Interviewer: We start with a 63-residue minibinder against a TetR-family transcriptional regulator from Chitinophaga.

The target is: MPRSLEFDQHEKLVKARDTFWEKGYHATSITDLGRSMDLNPGSIYNTYGSKHELFVQCLCNYIECTFAHYQRIAANEQSPMAAITHIIDKVADKMVTDHHACMIGKSSFELCEADKEVRTLLKDNNDALVSLFRQLLTKAQEAGEITPDKDPATLAQLLVASFSGLGQHYLLYQDKTQLHTLAMQLIHLIKA

The starting design is: MRKESALEKYRRQAMKRIEKELDKMDGEKAKRLRKLLDVAKSLDADNSVSLFIAGYIKAKIEN

The two are predicted to dock like this:
């Protein structure tokens, strides 16, 4: 079964992404990456560049895949509120199955203060997620699912900001039932 | 000659992957997604908006 060089390189990028996601940027060595990618350090440098350049590519991959996933959920749900609920439930599920907080949140706390390139990319991702939720919340309000005195723009920012808090909660308590209860309670606070 | 940044490199590779997938498709959905891909390709190479367009196109291909 033939596999293209581009397919193999992309598959190895995903391995690197998962390693950075698990360990964080600074704690991940080139040796760790070589092990997870099944590549020697010279091959990593030649194909992906420096550790920082590889990390940025990994972060781009995470952002693209995550946005595609949320867009698919939004397209397949019957109502805007069902879409919001499903996305939030999926965010909680990922924290449980992947055993760590989302890569955006972890990278924000680790790198944003000193790394302008990473900070810009993470801000762009945050803005795109807020825009997606704002669109859904506006439609939910027009459908009577949210009271007219609540502001979809502010609610969207609150929802996206809450992802880090949910992740931290799970890291501390490691209780998936409690995590899902908190996520759903947040949805209840938004509803009429 | 300016060195391609990590974001620009990833963007270029992502656009190529999507283009290959769209080349396998026919019909009005494929035509609309190709127009959207053209919009993403017209953006400045260091503009991360193309990543979100790529994600959107990928979601529509898989649905």
């Amino acid at each position: 079964m033939p596999r293209s060089l581009e397919f193999d390189q992309h598959e190895k990028l995903v391995k690197a992404r998962d390693t950075f996601w698990e360990k964080g940027y600074h704690a991940t060595s080139i040796t760790d990456l070589g092990r997870s990618m099944d590549l020697n350090p010279g091959s990593i440098y030649n194909t992906y560049g420096s550790k920082h350049e590889l990390f940025v590519q990994c972060l781009c991959n995470y952002i693209e895949c995550t946005f595609a996933h949320y867009q698919r959920i939004a397209a397949n749900e019957q109502s805007p509120m069902a879409a919001i609920t499903h996305i939030i439930d999926k965010v909680a599920d990922k924290m449980v199955t992947d055993h760590h907080a989302c890569m955006i949140g972890k990278s924000s706390f680790e790198l944003c203060e000193a790394d302008k390139e990473v900070r810009t990319l993470l801000k762009d991702n945050n803005d795109a997620l807020v825009s997606l939720f704002r669109q859904l919340l506006t439609k939910a309000q027009e459908a009577g699912e949210i009271t007219p005195d609540k502001d979809p723009a502010t609610l969207a920012q609150l929802l996206v900001a809450s992802f880090s808090g949910l992740g931290q909660h799970y890291l501390l308590y490691q209780d998936k039932t409690q995590l899902h209860t908190l996520a759903m309670q947040l949805i209840h606070l938004i509803k009429a | 000659m300016r060195k391609e940044s990590a974001l620009e490199k990833y963007r270029r590779q992502a656009m190529k992957r999507i283009e290959k997938e769209l080349d396998k498709m026919d019909g009005e959905k494929a035509k609309r997604l190709r127009k959207l891909l053209d919009v993403a390709k017209s953006l400045d190479a260091d503009n991360s908006v193309s990543l979100f367009i790529a994600g959107y196109i990928k979601a529509k291909i898989e649905n």

How does it sit?

Designer: Every structure and outcome here is computed, and none comes from measurement. On binder helix 1, Y10 lies against target L13, Q57, C60, N61 and E64, hydrogen bonding to the last two. On helix 3, F52 nestles among target I63, F67, D124, N125 and A128. Around these aromatic rings, binder K3, R17, K20 and E62 form salt bridges with target E53, E64, E6 and R72, respectively.

Interviewer: What does the first step, F52P, do?

Designer: Predicted affinity is far lower, and no reliable pose emerges. Proline removes the ring that touches five target residues and may also distort helix 3.

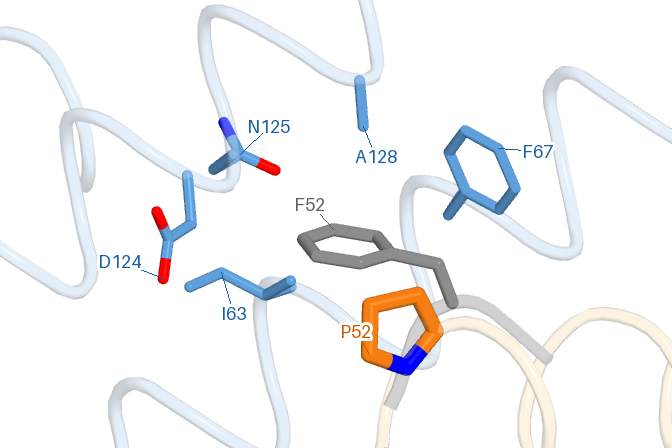
F52P overlaid on the earlier pose, with the old side chain gray, the new one orange, and target I63, F67, D124, N125 and A128 blue. The close-ups each come from a single predicted structure, whose polar contacts are dashed; a bond that most other predictions lack is treated as absent in the text.

Interviewer: And K3N+R17V?

Designer: It is a far poorer predicted binder than the start, with no dependable placement. Neutral replacements cannot keep the salt bridges to target E53 and E64, and valine cannot make R17's hydrogen bond to target H10. Either mutation could be responsible.

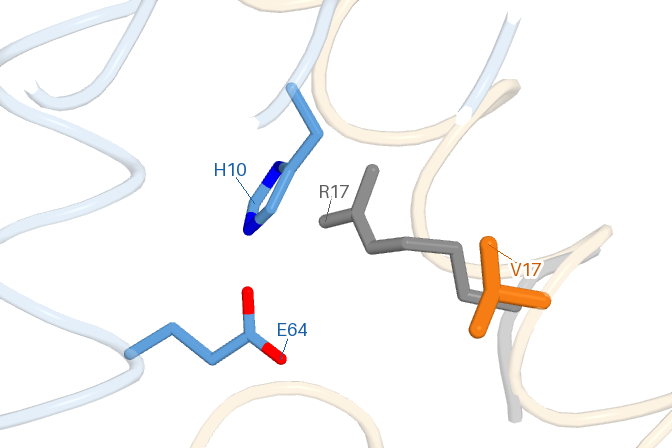
R17V overlaid on the earlier pose, beside target H10 and E64.

Interviewer: How does K29E+S48A fare?

Designer: It is inferior by the score. Binder position 29, on helix 2, makes no lasting target contact either way. On helix 3, alanine still touches target D124 but loses serine's hydrogen bond to it. That may be the cost, despite a new hydrogen bond from binder N63 to target R72.

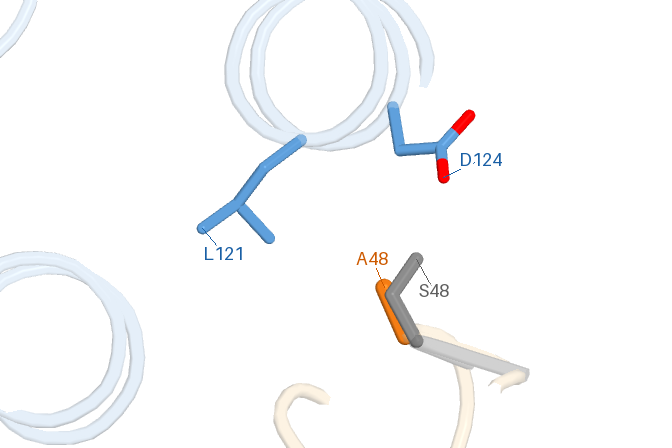
S48A with target L121 and D124.

Interviewer: What about G55R+A59S?

Designer: Predicted affinity decreases sharply, and the pose becomes uncertain. On helix 3, G55 just grazes target E64 and A68, while A59 rests against target A68, Q71 and R72. Arginine may crowd this close approach, or serine may suit the packing less well.

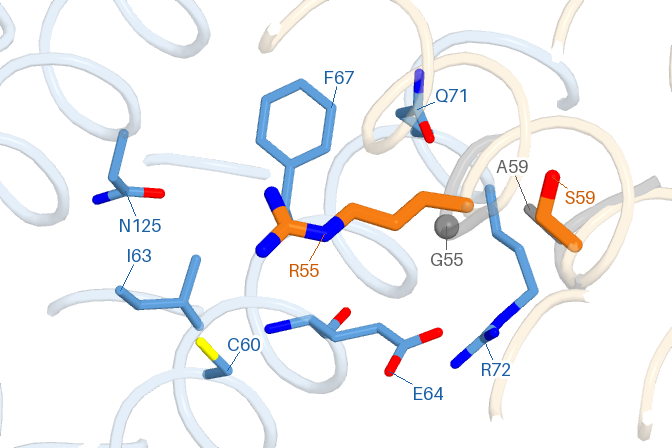
G55R+A59S with target C60, I63, E64, F67, Q71, R72 and N125.

Interviewer: What happens with A6I+A54R?

Designer: The pair is predicted to impair binding severely, leaving no convincing pose. A6 on helix 1 fits against target E53 and V56, and A54 on helix 3 against target E64. Larger side chains may lack room at either site.

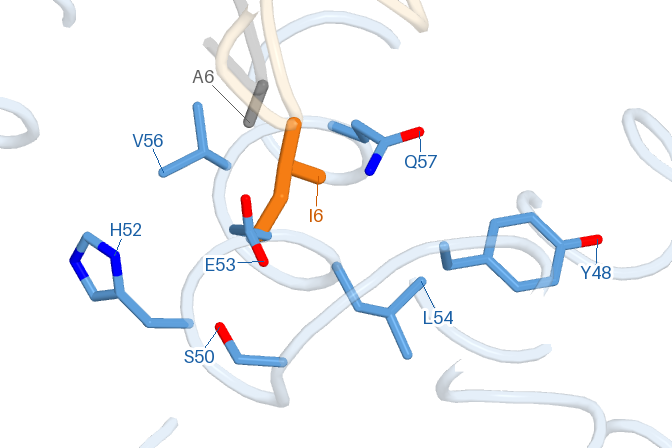
A6I overlaid on the earlier pose, near target E53, V56 and Q57.

Interviewer: And L7T+K58I?

Designer: It is far inferior by the score. L7 on helix 1 only brushes target V56 and C60, whereas threonine settles against C60. On helix 3, position 58 shifts from target A68 to E64 and loses its charge. These contacts do not readily explain so large a drop.

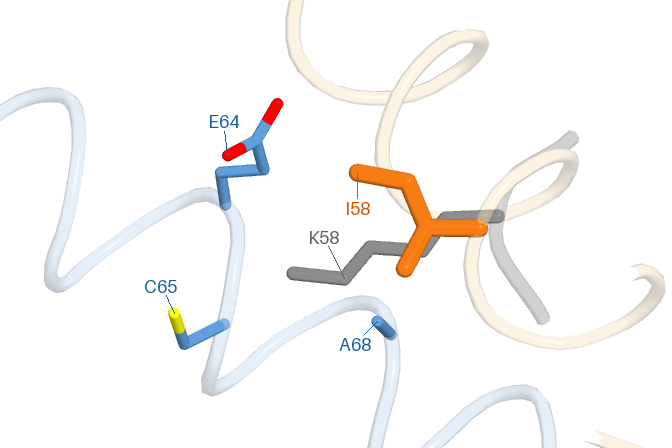
K58I with target E64, C65 and A68.

Interviewer: How does Y10D+E62V compare?

Designer: Predicted affinity is much lower, with no trustworthy pose. Aspartate gives up tyrosine's broad packing and would put negative charge near target E64. Valine, on helix 3, cannot form the salt bridge to target R72. Both could contribute.

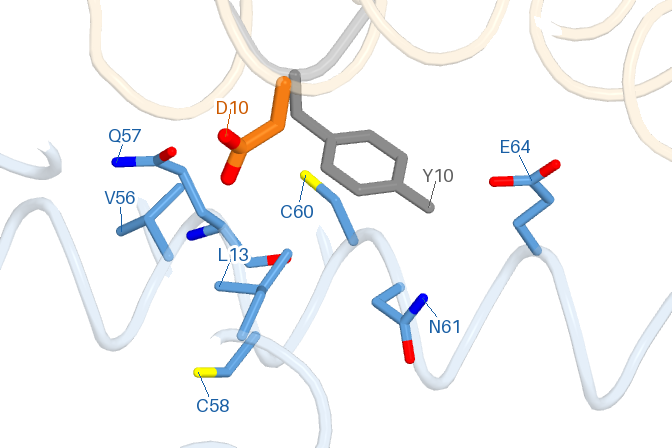
Y10D overlaid on the earlier pose, near target L13, Q57, C60, N61 and E64.

Interviewer: What comes of K58Y+N63Q?

Designer: A much poorer predicted binder, whose placement is unresolved. Before the change, K58 leans on target A68, and the terminal N63 skims target R72, A75 and N76. A rigid ring may fit less easily than flexible lysine, but the cause is unclear.

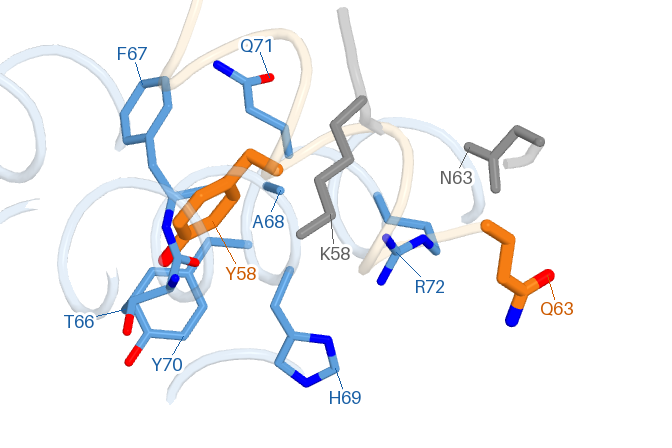
K58Y+N63Q overlaid on the earlier pose, along target T66 through R72.

Interviewer: And A54R alone?

Designer: Predicted affinity decreases steeply, and no firm pose remains, so this mutation does harm even without A6I. Alanine's neighbor, target E64, might seem to invite a positive charge, but arginine is probably too large for the space.

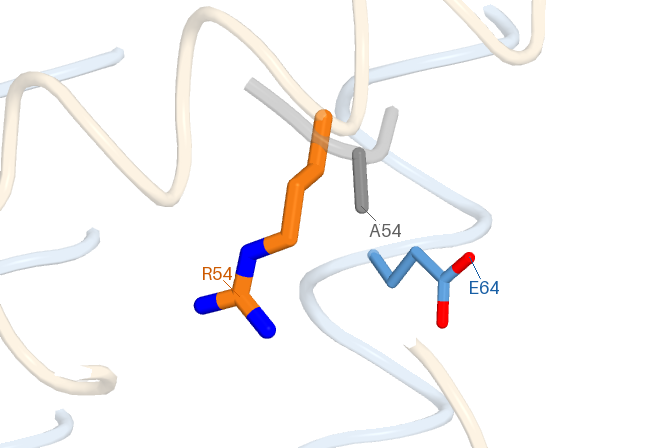
A54R overlaid on the earlier pose, beside target E64.

Interviewer: What does A6N+F52P give?

Designer: It is far inferior by the score to the start, which is still the running best, and it has no reliable pose. F52P alone already does this, so we learn little about putting asparagine against target E53 and V56.

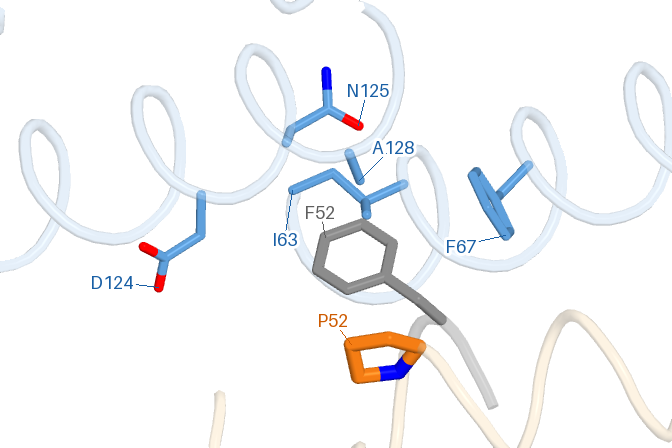
F52P overlaid on the earlier pose, among target I63, F67, D124, N125 and A128.

Interviewer: How about Q13M+A14M?

Designer: It is predicted to improve binding and becomes the running best. Both positions are on helix 1, where Q13 hardly reaches target Q57 and A14 hardly reaches target E64. Now M13 lies against target Q9, H10 and L13, and M14 against E64.

Elsewhere, binder K9 trades a hydrogen bond to the target T47 backbone for a salt bridge with target E53, and binder E62 adds packing against target R72. Binder R17 and K20 lose their salt bridges. The flexible, nonpolar methionines plausibly add enough packing to outweigh those losses, though this step cannot divide the credit.

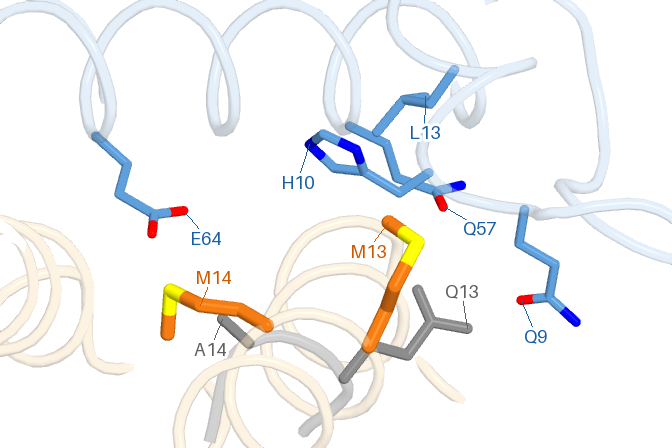
Q13M+A14M with target Q9, H10, L13, Q57 and E64.

Interviewer: On that background, what does A59Q+E62K do?

Designer: Predicted affinity is far lower. Glutamine keeps only target R72 of alanine's three partners. Lysine loses the salt bridge to that arginine, whose charge it shares, and finds no stable contact. Binder R17 gains a salt bridge to target D8 but loses its hydrogen bond to H10. Binder F52 and A54 also part from target D124 and E64, respectively, suggesting a wider shift.

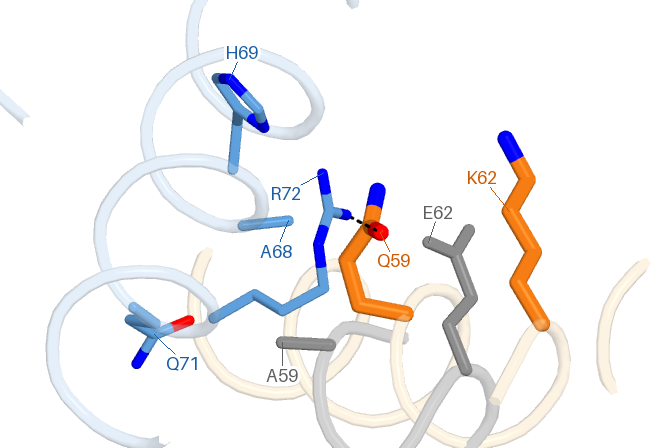
A59Q+E62K with target A68, H69, Q71 and R72.

Interviewer: And Y10L+A54M?

Designer: This is predicted to impair binding greatly, and the pose is no longer well defined. Leucine lacks tyrosine's flat ring and the hydroxyl for bonding to target N61 and E64, while methionine adds bulk beside E64. Their effects cannot be separated here.

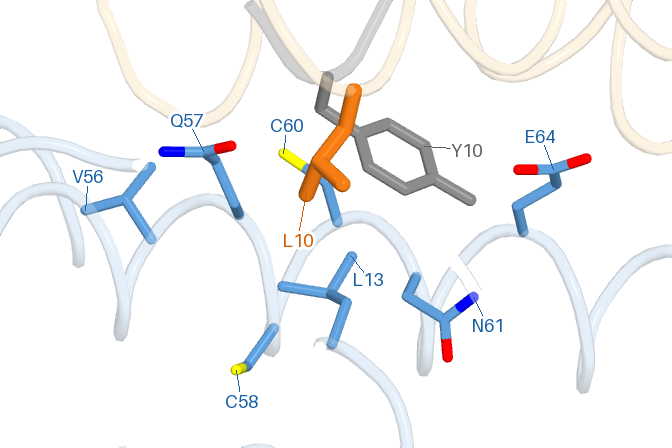
Y10L overlaid on the earlier pose, near target L13, Q57, C60, N61 and E64.

Interviewer: Where does L7G+M14Y land?

Designer: It is a far poorer predicted binder, without a dependable pose. Glycine removes leucine's light touch on target V56 and C60 and may loosen helix 1. Tyrosine may be too bulky where methionine meets target E64.

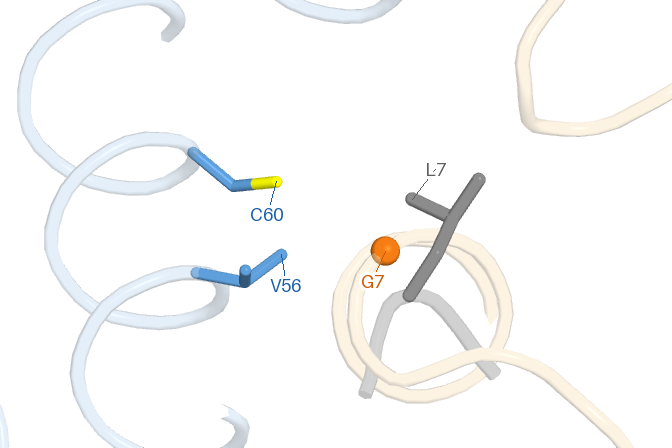
L7G with target V56 and C60.

Interviewer: What about M14S?

Designer: Predicted affinity increases, and this becomes the running best, with M13 retained. Serine replaces packing against target E64 with a hydrogen bond, although binder Y10 loses its bond to target N61. A small hydroxyl donor probably suits that carboxylate better than a long nonpolar chain.

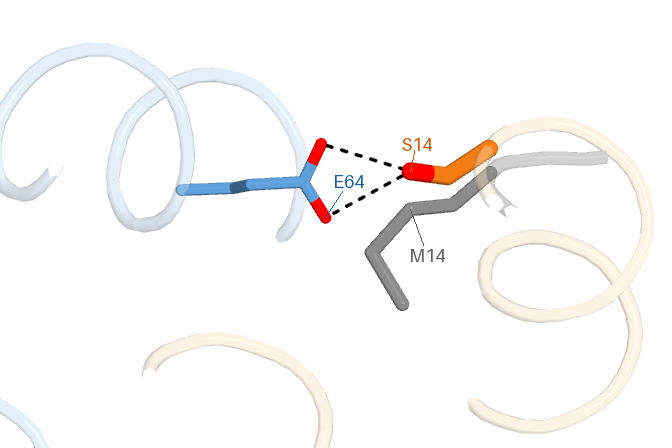
M14S with target E64.

Interviewer: How does A54L+K58Q do?

Designer: It is inferior by the score. Leucine still touches target E64, as alanine does. In the running best, binder K58 now lies against E64 and forms a salt bridge with it. Glutamine keeps the packing but substitutes a hydrogen bond. The lost charge pairing or leucine's bulk could explain the decline.

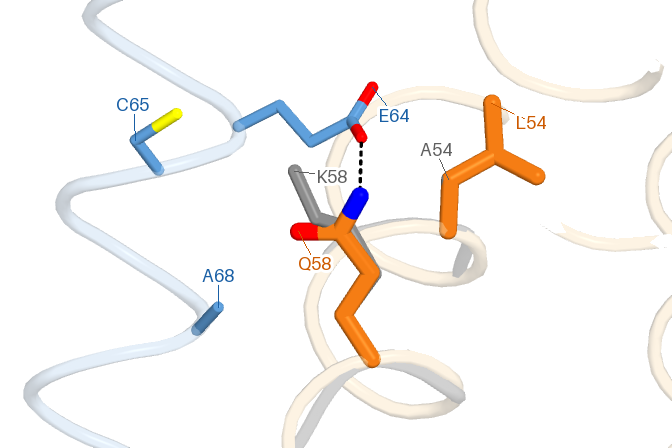
A54L+K58Q with target E64, C65 and A68.

Interviewer: And F52P on this running best?

Designer: Predicted affinity again decreases sharply, with no credible pose. The changes on helix 1 evidently cannot make up for proline replacing the ring that spans target I63, F67, D124, N125 and A128.

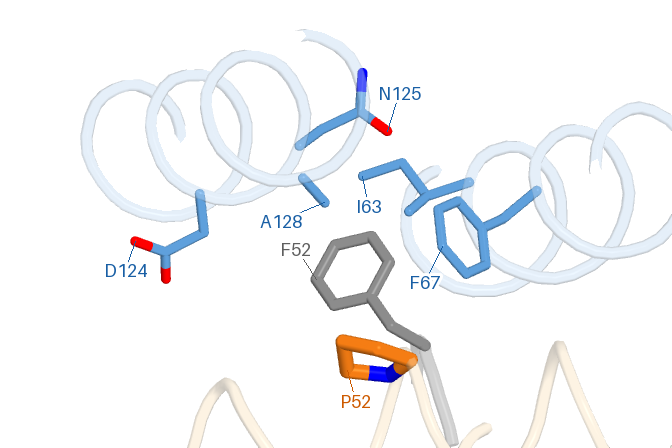
F52P overlaid on the earlier pose, with target I63, F67, D124, N125 and A128.

Interviewer: Which design is best overall?

Designer: The one carrying Q13M+A14S relative to the start. It is a far better predicted binder than the starting design, and its interface is modelled with confidence.

Its sequence is: MRKESALEKYRRMSMKRIEKELDKMDGEKAKRLRKLLDVAKSLDADNSVSLFIAGYIKAKIEN

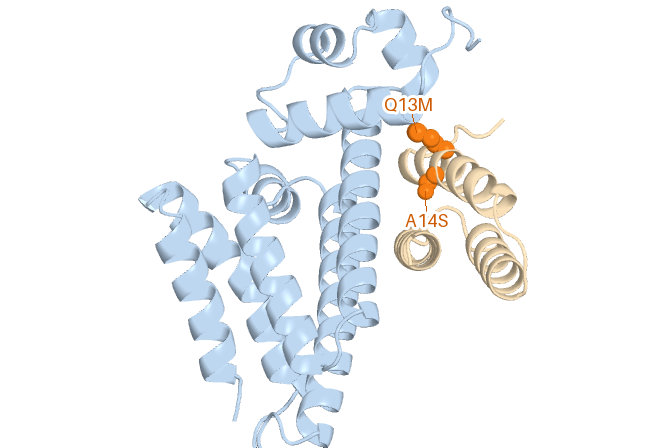
The final complex, with the target pale blue, the binder pale orange and side chains that differ from the start as orange spheres.

Interviewer: What does this target want from a binder?

Designer: The predictions favor two aromatic anchors: binder Y10 against the target patch around L13 and C60, and binder F52 between target I63, F67 and A128. Methionine at binder position 13 extends the packing to target Q9 and H10. Target E64 appears to want polar partners, taking hydrogen bonds from binder Y10 and S14 and a salt bridge from K58. At the edges, the favored design pairs binder K3 and K9 with target E53, binder E62 with target R72, and the hydroxyl of binder S48 with target D124.

The predictions also favor keeping binder positions 6, 54, 55 and 59 small, though only position 54 is changed alone. They argue most directly against proline at 52 and arginine at 54. Less directly, through paired mutations, they disfavor replacing L7 or Y10, or removing the charges that complement the target.